Ranking antibody Fv variants against a large polyvalent protein associated domain

The target is a large polyvalent protein associated domain-containing protein from Pseudomonadota: MSSIGIIFRENRQLKELPEDWIPTPLGTRQKVCEIVGDIMRTVPSGRLALTVTVEGEDESLDPRTISVSGVWGDAEMMVIRALCLAFDGRFYDAETAEFIEL

The starting binder is an antibody Fv: VH: EVQLVQSGAEVKKPGESLKISCKGSGYTFTDFDVGWVRQMPGKGLEWMGDINLINDYTTYSEKFKVQVTISADKSISTAYLQWSSLKASDTAMYYCARVYDDENGNYYNVFGYWGQGTLVTVSS VL: DIVMTQTPLSLSVTPGQPASISCRSSQSQLSKISAGFIHWYLQKPGQSPQLLIYKYSNRASGVPDRFSGSGSGTDFTLKISRVEAEDVGVYYCSQVLKNPATFGQGTKVEIK

Co-folded model of the target and the binder:
Amino acid sequence: MSSIGIIFRENRQLKELPEDWIPTPLGTRQKVCEIVGDIMRTVPSGRLALTVTVEGEDESLDPRTISVSGVWGDAEMMVIRALCLAFDGRFYDAETAEFIEL
Amino acid sequence: EVQLVQSGAEVKKPGESLKISCKGSGYTFTDFDVGWVRQMPGKGLEWMGDINLINDYTTYSEKFKVQVTISADKSISTAYLQWSSLKASDTAMYYCARVYDDENGNYYNVFGYWGQGTLVTVSS
Amino acid sequence: DIVMTQTPLSLSVTPGQPASISCRSSQSQLSKISAGFIHWYLQKPGQSPQLLIYKYSNRASGVPDRFSGSGSGTDFTLKISRVEAEDVGVYYCSQVLKNPATFGQGTKVEIK
Repeated sequence: MSSIGIIFRENRQLKELPEDWIPTPLGTRQKVCEIVGDIMRTVPSGRLALTVTVEGEDESLDPRTISVSGVWGDAEMMVIRALCLAFDGRFYDAETAEFIEL
Repeated sequence: EVQLVQSGAEVKKPGESLKISCKGSGYTFTDFDVGWVRQMPGKGLEWMGDINLINDYTTYSEKFKVQVTISADKSISTAYLQWSSLKASDTAMYYCARVYDDENGNYYNVFGYWGQGTLVTVSS
Repeated sequence: DIVMTQTPLSLSVTPGQPASISCRSSQSQLSKISAGFIHWYLQKPGQSPQLLIYKYSNRASGVPDRFSGSGSGTDFTLKISRVEAEDVGVYYCSQVLKNPATFGQGTKVEIK
């Protein structure tokens, strides 16, 4: 399996969160998808080893997370950093179980 | 059509080495991760590890990382699972699997295509 | 490791009747950011596993619409609206969010 990461707004560690916590919305679905699309279009024509998904099964609700699967090389990390900046989010790497500082 | 064809059944003795293969066809082999899954007789599925074929990065389950080696030969579109010294407890069915993609070219971190399995029997 | 617990482990169903299989993740906090990483497989007798549902609710290509997935938090469900003879086998849920990727114990579905 490729590595999995999740981008969401939270400054605390996952273990410190209340039982009823959920991530803060990133914005409207339309705006979030536009921002992600714009960032992905700025990537050079070379191939990225990333899949980026705006999460949320109920499309009537604002998305709260963006998932990323792939391998984190230099080009991939630039995209991840841009996403984090655009949404004021942090990048959680599921493989290491830690936030990756960008 | 995406196909993964594995090497044939093996009967081995403890202490012998073994390398089994998984040949991908019907797609660009290097575009997709390939993983290995063990199924012991009468038991469930266990993920062993996978290889990213863009950069050859391998990821192992801690349980298996010292017992097996995952590798690939991109020139012949083939992934491998290898033991340096088999044990009787290695008797199992071994599947290779490729990550899933949809019709729009998005891929997902889940096994969508599976080989037919290679039965490995290790006994004295 | 994340433990995926399936209930029931065995299920006998009259053809044409619905079936429901539950899967629970041991990791509650990660589930709040990661519901999309639960998947379902079917292993028919004598066959390799096949993907049924990915990201807990999406049917893989070619999977009949009588299969549906749902869930939230740590609890996920696979439903078969009308069980057919070809649906017999062992169903596995899995997670791939954290190394090692793990599968549930399996649920064997049989026809009465």

The site spans target strands (including I4, I6, F8, T51, T53 and Y92), helical residues (L14, R47 and E76) and loops, among them the N-terminal M1 and S2, the stretch around W21, and L48, A49, E55, E57, V71 and E95. Binder residues carry H: for the heavy chain or L: for the light chain, and unprefixed residues belong to the target. Numbering is sequential along each chain, with no antibody scheme applied.

All structures and binding outcomes here are computed, not measured.

Candidate 1. Applied to the starting binder, H:Y107I in CDR-H3 is predicted to benefit binding. The start cannot be placed reliably on the target, so there are no tyrosine contacts to compare. The isoleucine only grazes T51 and T53, which suggests that the gain comes more from removing an awkward aromatic ring than from new packing. This becomes the running best.

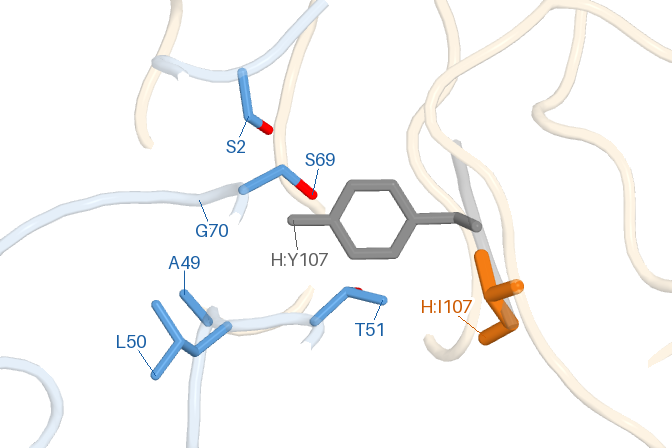
H:Y107I near A49, L50 and T51, with the old side chain gray, the new one orange and target residues blue, as in all close-ups. In every panel, a dashed line is a polar contact in that particular model; a bond that most other predictions lack is treated as absent in the text.

Candidate 2. Following L:K55R in CDR-L2, the modelled complex shows severely impaired binding. The lysine forms a salt bridge with E55, whereas the arginine variant has no dependable placement. Both are positive, so charge alone seems insufficient: the broad, flat guanidinium group may not fit where the lysine's small amine does. The lysine stays.

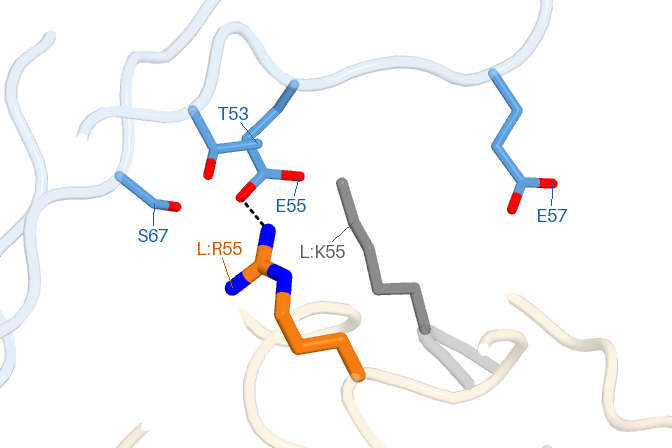
L:K55R with target residues T53, E55, E57 and S67.

Candidate 3. With L:N99Y in CDR-L3, the binder is predicted to grip the target far worse than the running best. The asparagine is linked to E95 by a backbone hydrogen bond, and with tyrosine the binding arrangement becomes uncertain. Backbone bonds depend on loop shape, and asparagine may support a local conformation that other residues adopt less readily. The mutation is dropped.

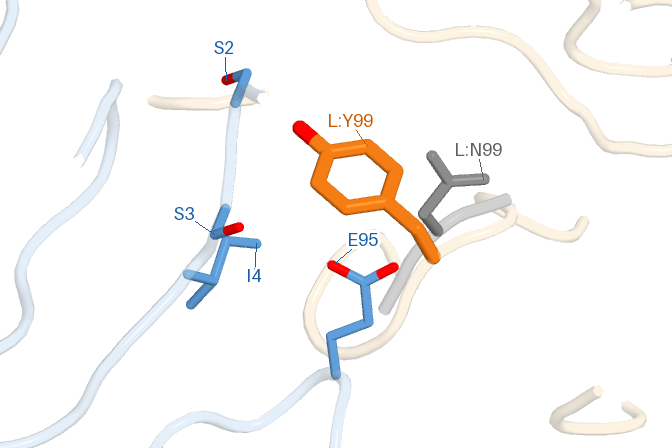
L:N99Y alongside S2, S3, I4 and E95 of the target.

Candidate 4. Given H:I54V in CDR-H2, the model expects greatly diminished binding. The isoleucine rests against R47 and L48, where the arginine's hydrocarbon stem and the leucine offer nonpolar surface. Valine is only a carbon smaller, yet no convincing complex emerges. The patch may need isoleucine's particular shape, though the contacts do not explain so large a penalty. Isoleucine is kept.

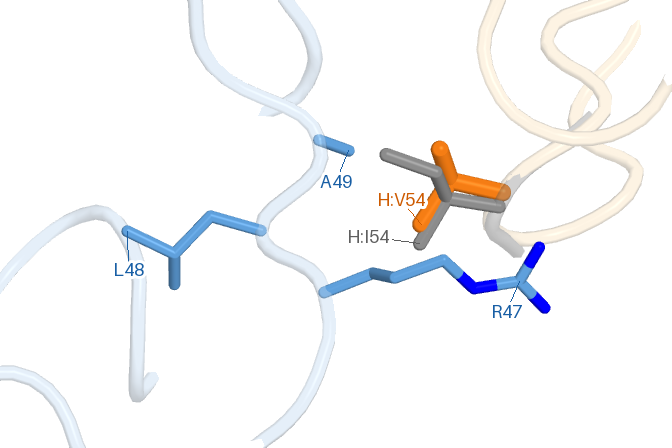
H:I54V beside target residues R47, L48 and A49.

Candidate 5. Applied to the running best, L:N99E is predicted to be highly detrimental. The backbone hydrogen bond to E95 is again at stake, and the variant cannot be positioned with confidence. A carboxylate near E95 could be repelled, but uncharged tyrosine fares badly too, so losing the asparagine is the simpler shared explanation. L:N99 remains.

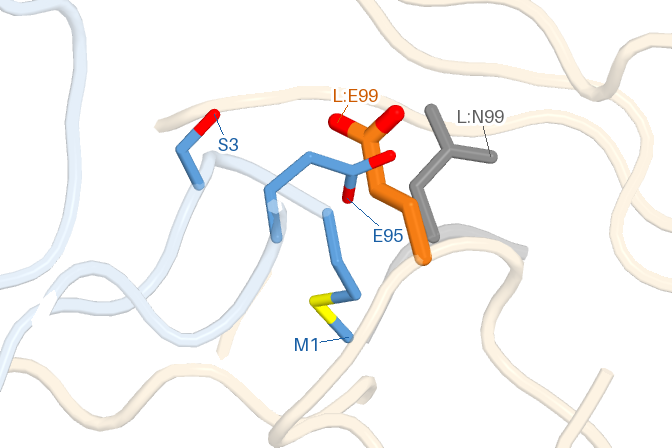
L:N99E overlaid on the earlier design's pose, with target M1, S3 and E95.

Candidate 6. Following H:D33T in CDR-H1, the complex shows essentially unchanged binding in the prediction. The aspartate hydrogen-bonds to S2, while threonine makes no lasting contact with the target. That bond apparently contributes little, as can happen when polar groups are about equally well satisfied by water. With no gain, the running best keeps its aspartate.

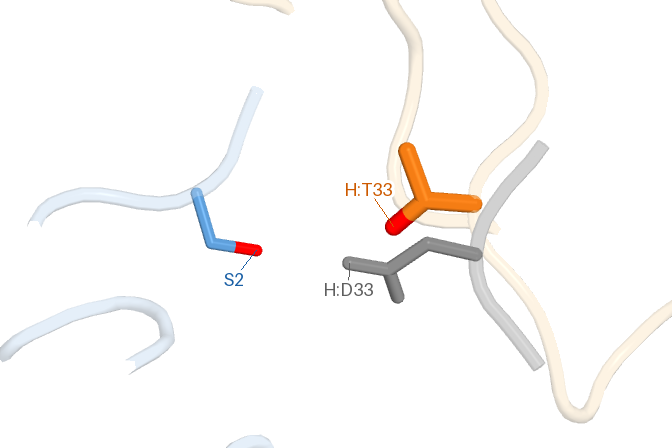
H:D33T and the target's S2.

Candidate 7. With H:D50W in CDR-H2, the binder is expected to hold the target far less well. The aspartate lies against M1 and hydrogen-bonds to its backbone, while the tryptophan variant has no trustworthy bound structure. A small, negative acceptor suits the amino end of a chain. An indole cannot play that role and may also crowd the terminus. It is not carried forward.

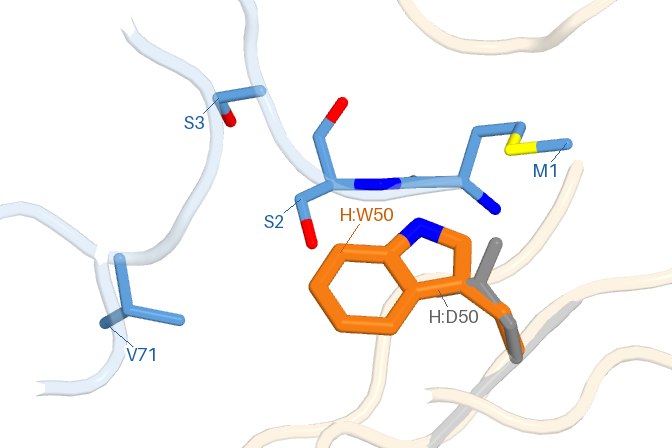
H:D50W superimposed on the earlier design's pose, with target M1, S2, S3 and V71.

Candidate 8. Given L:S57R in CDR-L2, the model expects diminished binding. Serine hydrogen-bonds to E57, but arginine merely leans on it, forming no salt bridge despite the opposite charge. CDR-L1 contacts shift too: L:K32 picks up W21 and L:I33 picks up L14, while L:L30 loses both L14 and W21, and L:Q29 loses its hydrogen bond to Y92. The longer side chain may nudge the Fv into a poorer fit. Serine stays.

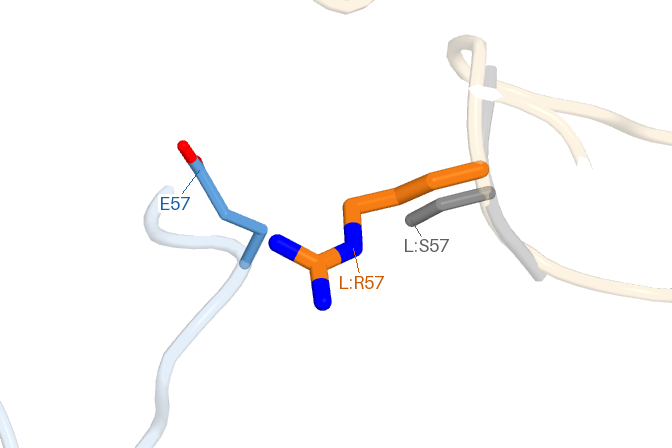
L:S57R next to the target's E57.

Candidate 9. H:I54A is predicted to be detrimental to binding. Alanine removes most of the side chain that covers R47 and L48, and the variant's position on the target is unresolved. This supports a need for isoleucine, which is retained. The penalty is milder than with valine, however, so it does not simply track lost volume, and the contacts leave that order unexplained.

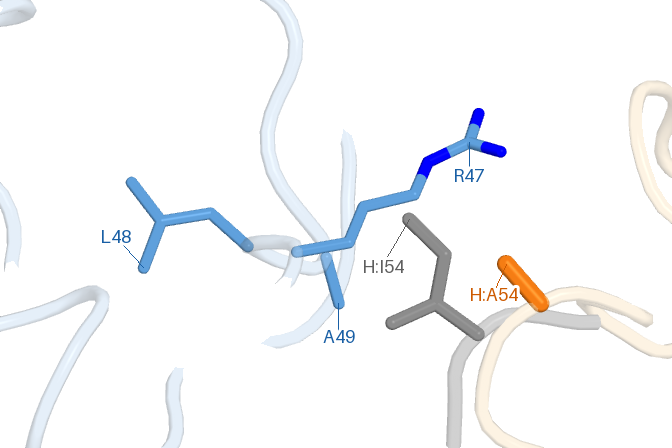
H:I54A with R47, L48 and A49 of the target.

Candidate 10. Following H:Y57K in CDR-H2, the computed complex shows impaired binding. Tyrosine sits against V71, whereas lysine finds no consistent partner, probably because a flexible, charged chain covers valine poorly. The light chain also loses the hydrogen bond from L:Q29 to Y92, the packing of L:L30 against W21 and the backbone bond between L:N99 and E95. The running best is unchanged.

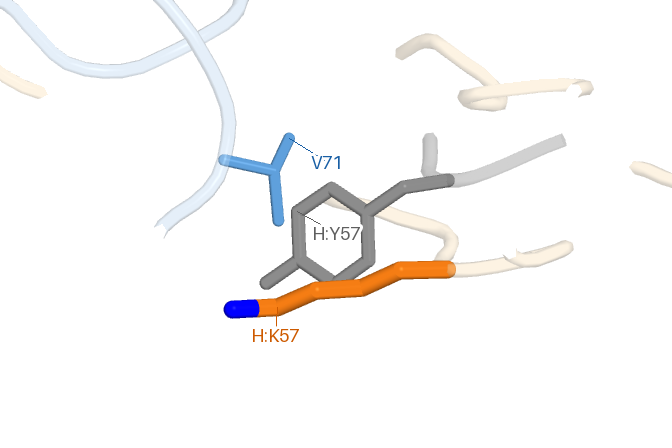
H:Y57K and target residue V71.

Candidate 11. With H:D50I, the predicted grip on the target is much weaker. Isoleucine's side chain cannot reproduce the aspartate's hydrogen bond to the M1 backbone, and no reliable complex results. Since it is much smaller than tryptophan and also fares very poorly, the missing polar group looks a better explanation than bulk alone. Aspartate is kept.

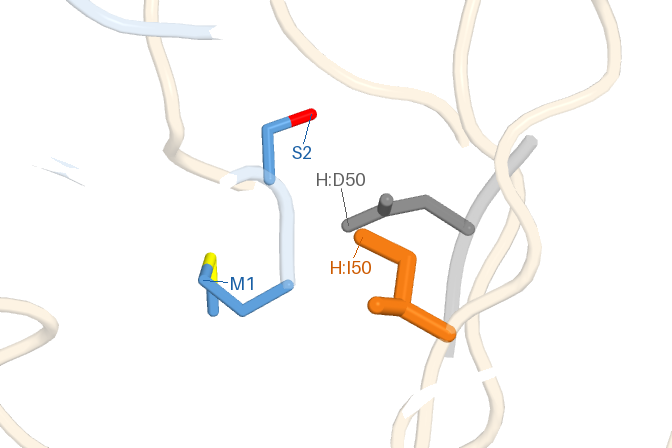
H:D50I by the target's M1 and S2.

Candidate 12. Given H:Y57F, the model expects sharply diminished binding. Phenylalanine keeps the ring of the tyrosine that contacts V71 and loses only the hydroxyl, yet the binding mode becomes uncertain. Together with the lysine result, this suggests that the whole tyrosine matters. No hydrogen bond from that hydroxyl to the target is seen, so the size of the drop is unexplained. Tyrosine remains.

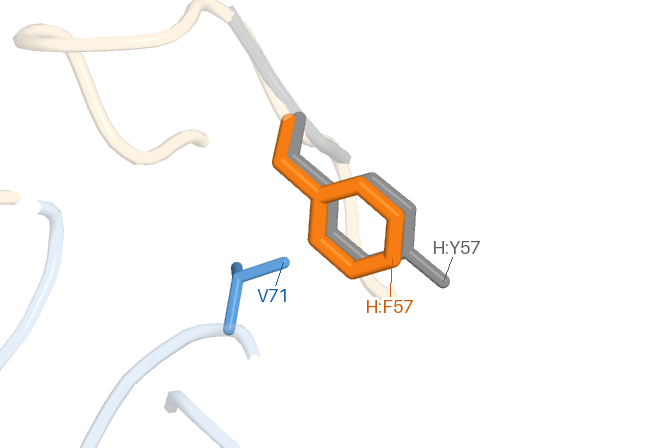
H:Y57F laid over the earlier design's pose, beside target V71.

Candidate 13. Applied to this binder, L:K32R in CDR-L1 is predicted to harm binding. Lysine lies against I22, while arginine instead contacts W21 and hydrogen-bonds to the backbone of P18. Elsewhere, L:Q29 loses its bond to Y92 and L:F37 comes away from S67. The new local contacts apparently do not repay what is given up, and the mutation is set aside.

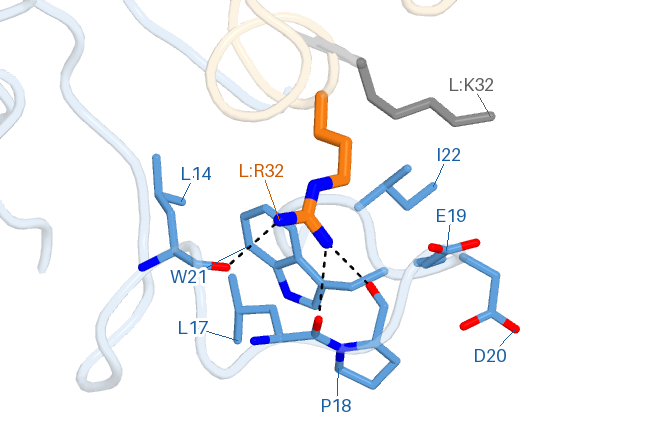
L:K32R with target L14 and the loop from L17 to I22.

Candidate 14. Following L:L97S in CDR-L3, the modelled complex shows badly impaired binding. Leucine nestles against I4 and A94, a natural hydrophobic match. Serine is short and polar, so it would probably leave that patch uncovered, and the variant settles into no clear orientation. Leucine stays.

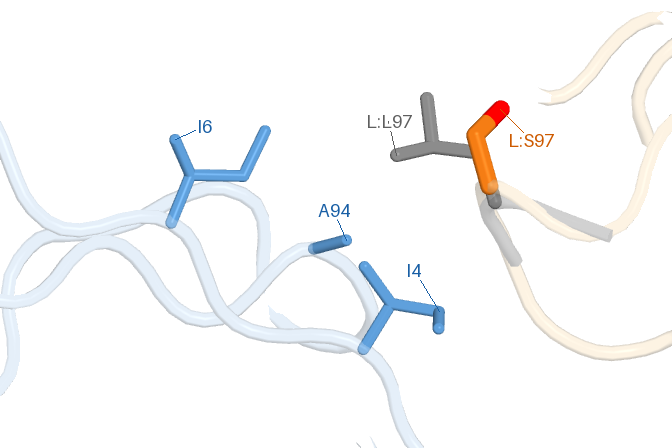
L:L97S placed on the earlier design's pose, with target I4, I6 and A94.

Candidate 15. With H:I54E, the binder is predicted to grip far worse. Glutamate might seem a good partner for R47, but it replaces packing against R47 and L48 with a charge that is costly to bury, and no credible complex is obtained. As with valine and alanine, the likely problem is the loss of isoleucine's nonpolar fit. H:I54 is retained.

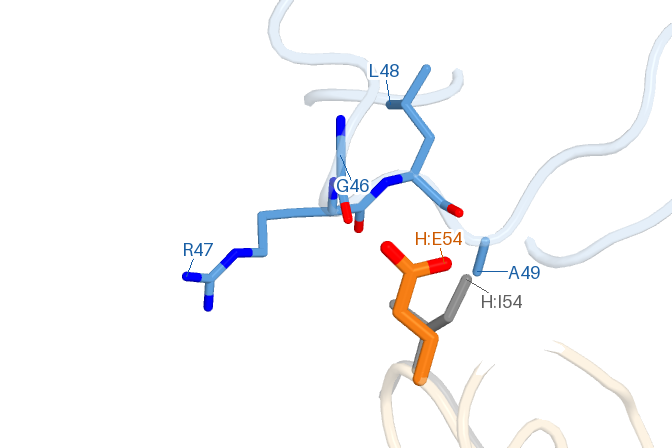
H:I54E overlaid on the earlier design's pose, with target G46, R47, L48 and A49.

Candidate 16. Given H:N52Y in CDR-H2, the model expects greatly reduced binding. The asparagine only brushes A49, and the tyrosine variant cannot be docked with any certainty. Light contact need not mean spare room: a large ring here may collide with the target or distort the loop carrying H:I54 and H:Y57. Asparagine stays.

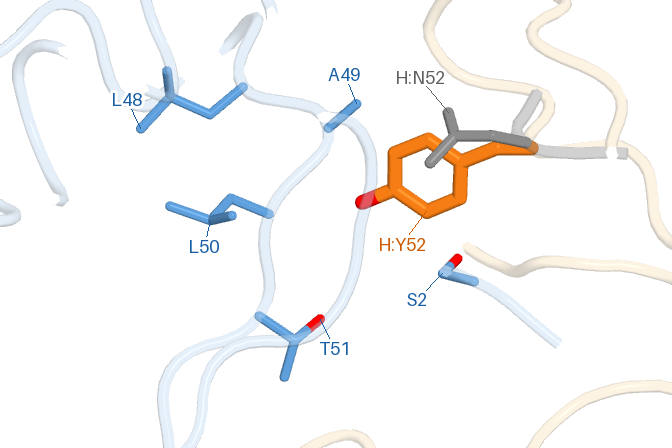
H:N52Y superimposed on the earlier design's pose, with target S2 and L48 through T51.

Candidate 17. Applied to the running best, H:N55K in CDR-H2 is predicted to be beneficial. Asparagine hardly reaches A49 and V71, whereas lysine packs against both and forms a salt bridge with E76. Its hydrocarbon stem and charged tip seem well matched to a nonpolar patch bordered by an acid. H:I54 also gains contact with A49, although the L:Q29 bond to Y92 and the L:F37 contact with S67 are lost. The mutation joins H:Y107I in the running best.

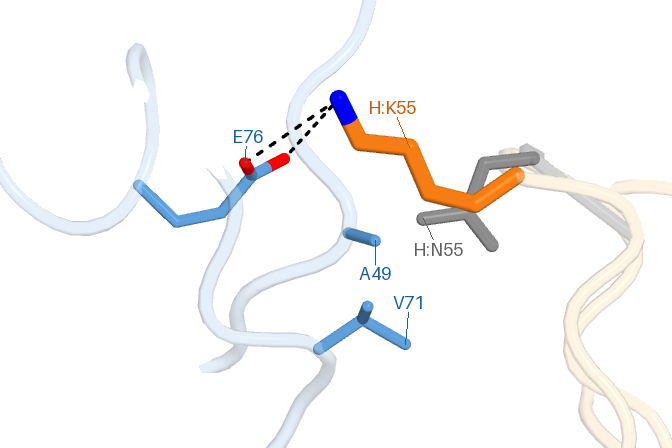
H:N55K with target residues A49, V71 and E76.

Candidate 18. Following L:V96T in CDR-L3, the complex shows improved predicted binding. Both side chains contact M1, and threonine keeps valine's branched shape while trading a methyl for a hydroxyl. Framework residue H:W47 now packs against M1 and L:N99 hydrogen-bonds to the M1 backbone, while H:T30 loses a hydrogen bond to R47. A more polar pocket may seat the target's N-terminus better. The mutation is carried forward.

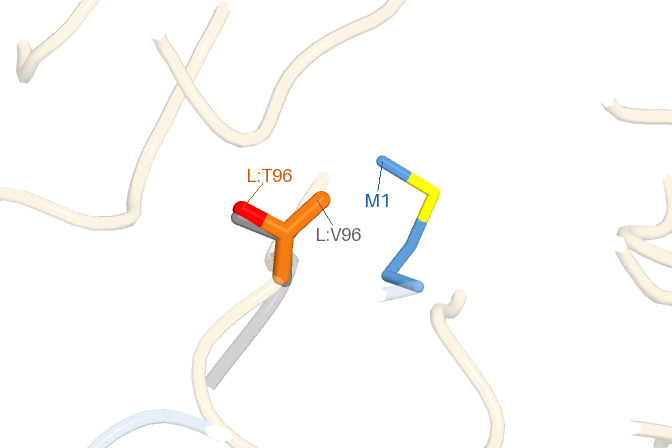
L:V96T beside the target's M1.

The best design overall is H:Y107I + H:N55K + L:V96T, which has a confidently modelled interface and is predicted to bind far better than the start: VH: EVQLVQSGAEVKKPGESLKISCKGSGYTFTDFDVGWVRQMPGKGLEWMGDINLIKDYTTYSEKFKVQVTISADKSISTAYLQWSSLKASDTAMYYCARVYDDENGNIYNVFGYWGQGTLVTVSS VL: DIVMTQTPLSLSVTPGQPASISCRSSQSQLSKISAGFIHWYLQKPGQSPQLLIYKYSNRASGVPDRFSGSGSGTDFTLKISRVEAEDVGVYYCSQTLKNPATFGQGTKVEIK

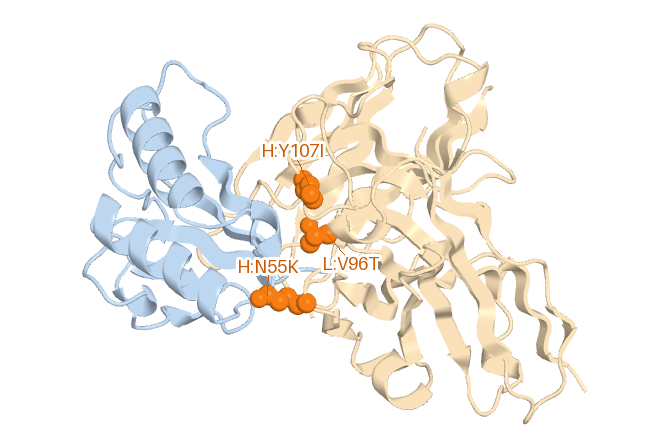
The whole final complex, with the target pale blue, the binder pale orange and the side chains that differ from the start as orange spheres.

So what does this target want? The predictions favor a snug, partly polar pocket for its N-terminus. H:D50 and L:N99 hydrogen-bond to the M1 backbone, H:W47, H:F111 and L:T96 pack around that residue, and H:N109 bonds to the backbone of S2. Nearby, I4 and A94 suit a hydrophobic side chain such as L:L97.

In the heavy chain, they favor isoleucine at H:54 against R47, L48 and A49, tyrosine at H:57 and a compact asparagine at H:52 against V71, and lysine at H:55 reaching E76. Isoleucine is preferred over tyrosine at H:107, while H:33 accepts either aspartate or threonine.

In the light chain, L:L30 and L:I33 cover the hydrophobic surface around F8 and W21, L:K32 rests on I22, and the L:Q29 bond to Y92 reappears in the final model. The acidic E55 and E57 are best served, among the residues tried, by L:K55 and L:S57.

The predictions argue against arginine at L:32, L:55 or L:57, hydrophobic replacements for H:D50, a large ring at H:52, and tyrosine or glutamate at L:99. They also disfavor trimming H:I54, H:Y57 or L:L97, or putting a charge at the first two. Even swaps that look conservative, such as H:I54V and H:Y57F, carry large predicted costs.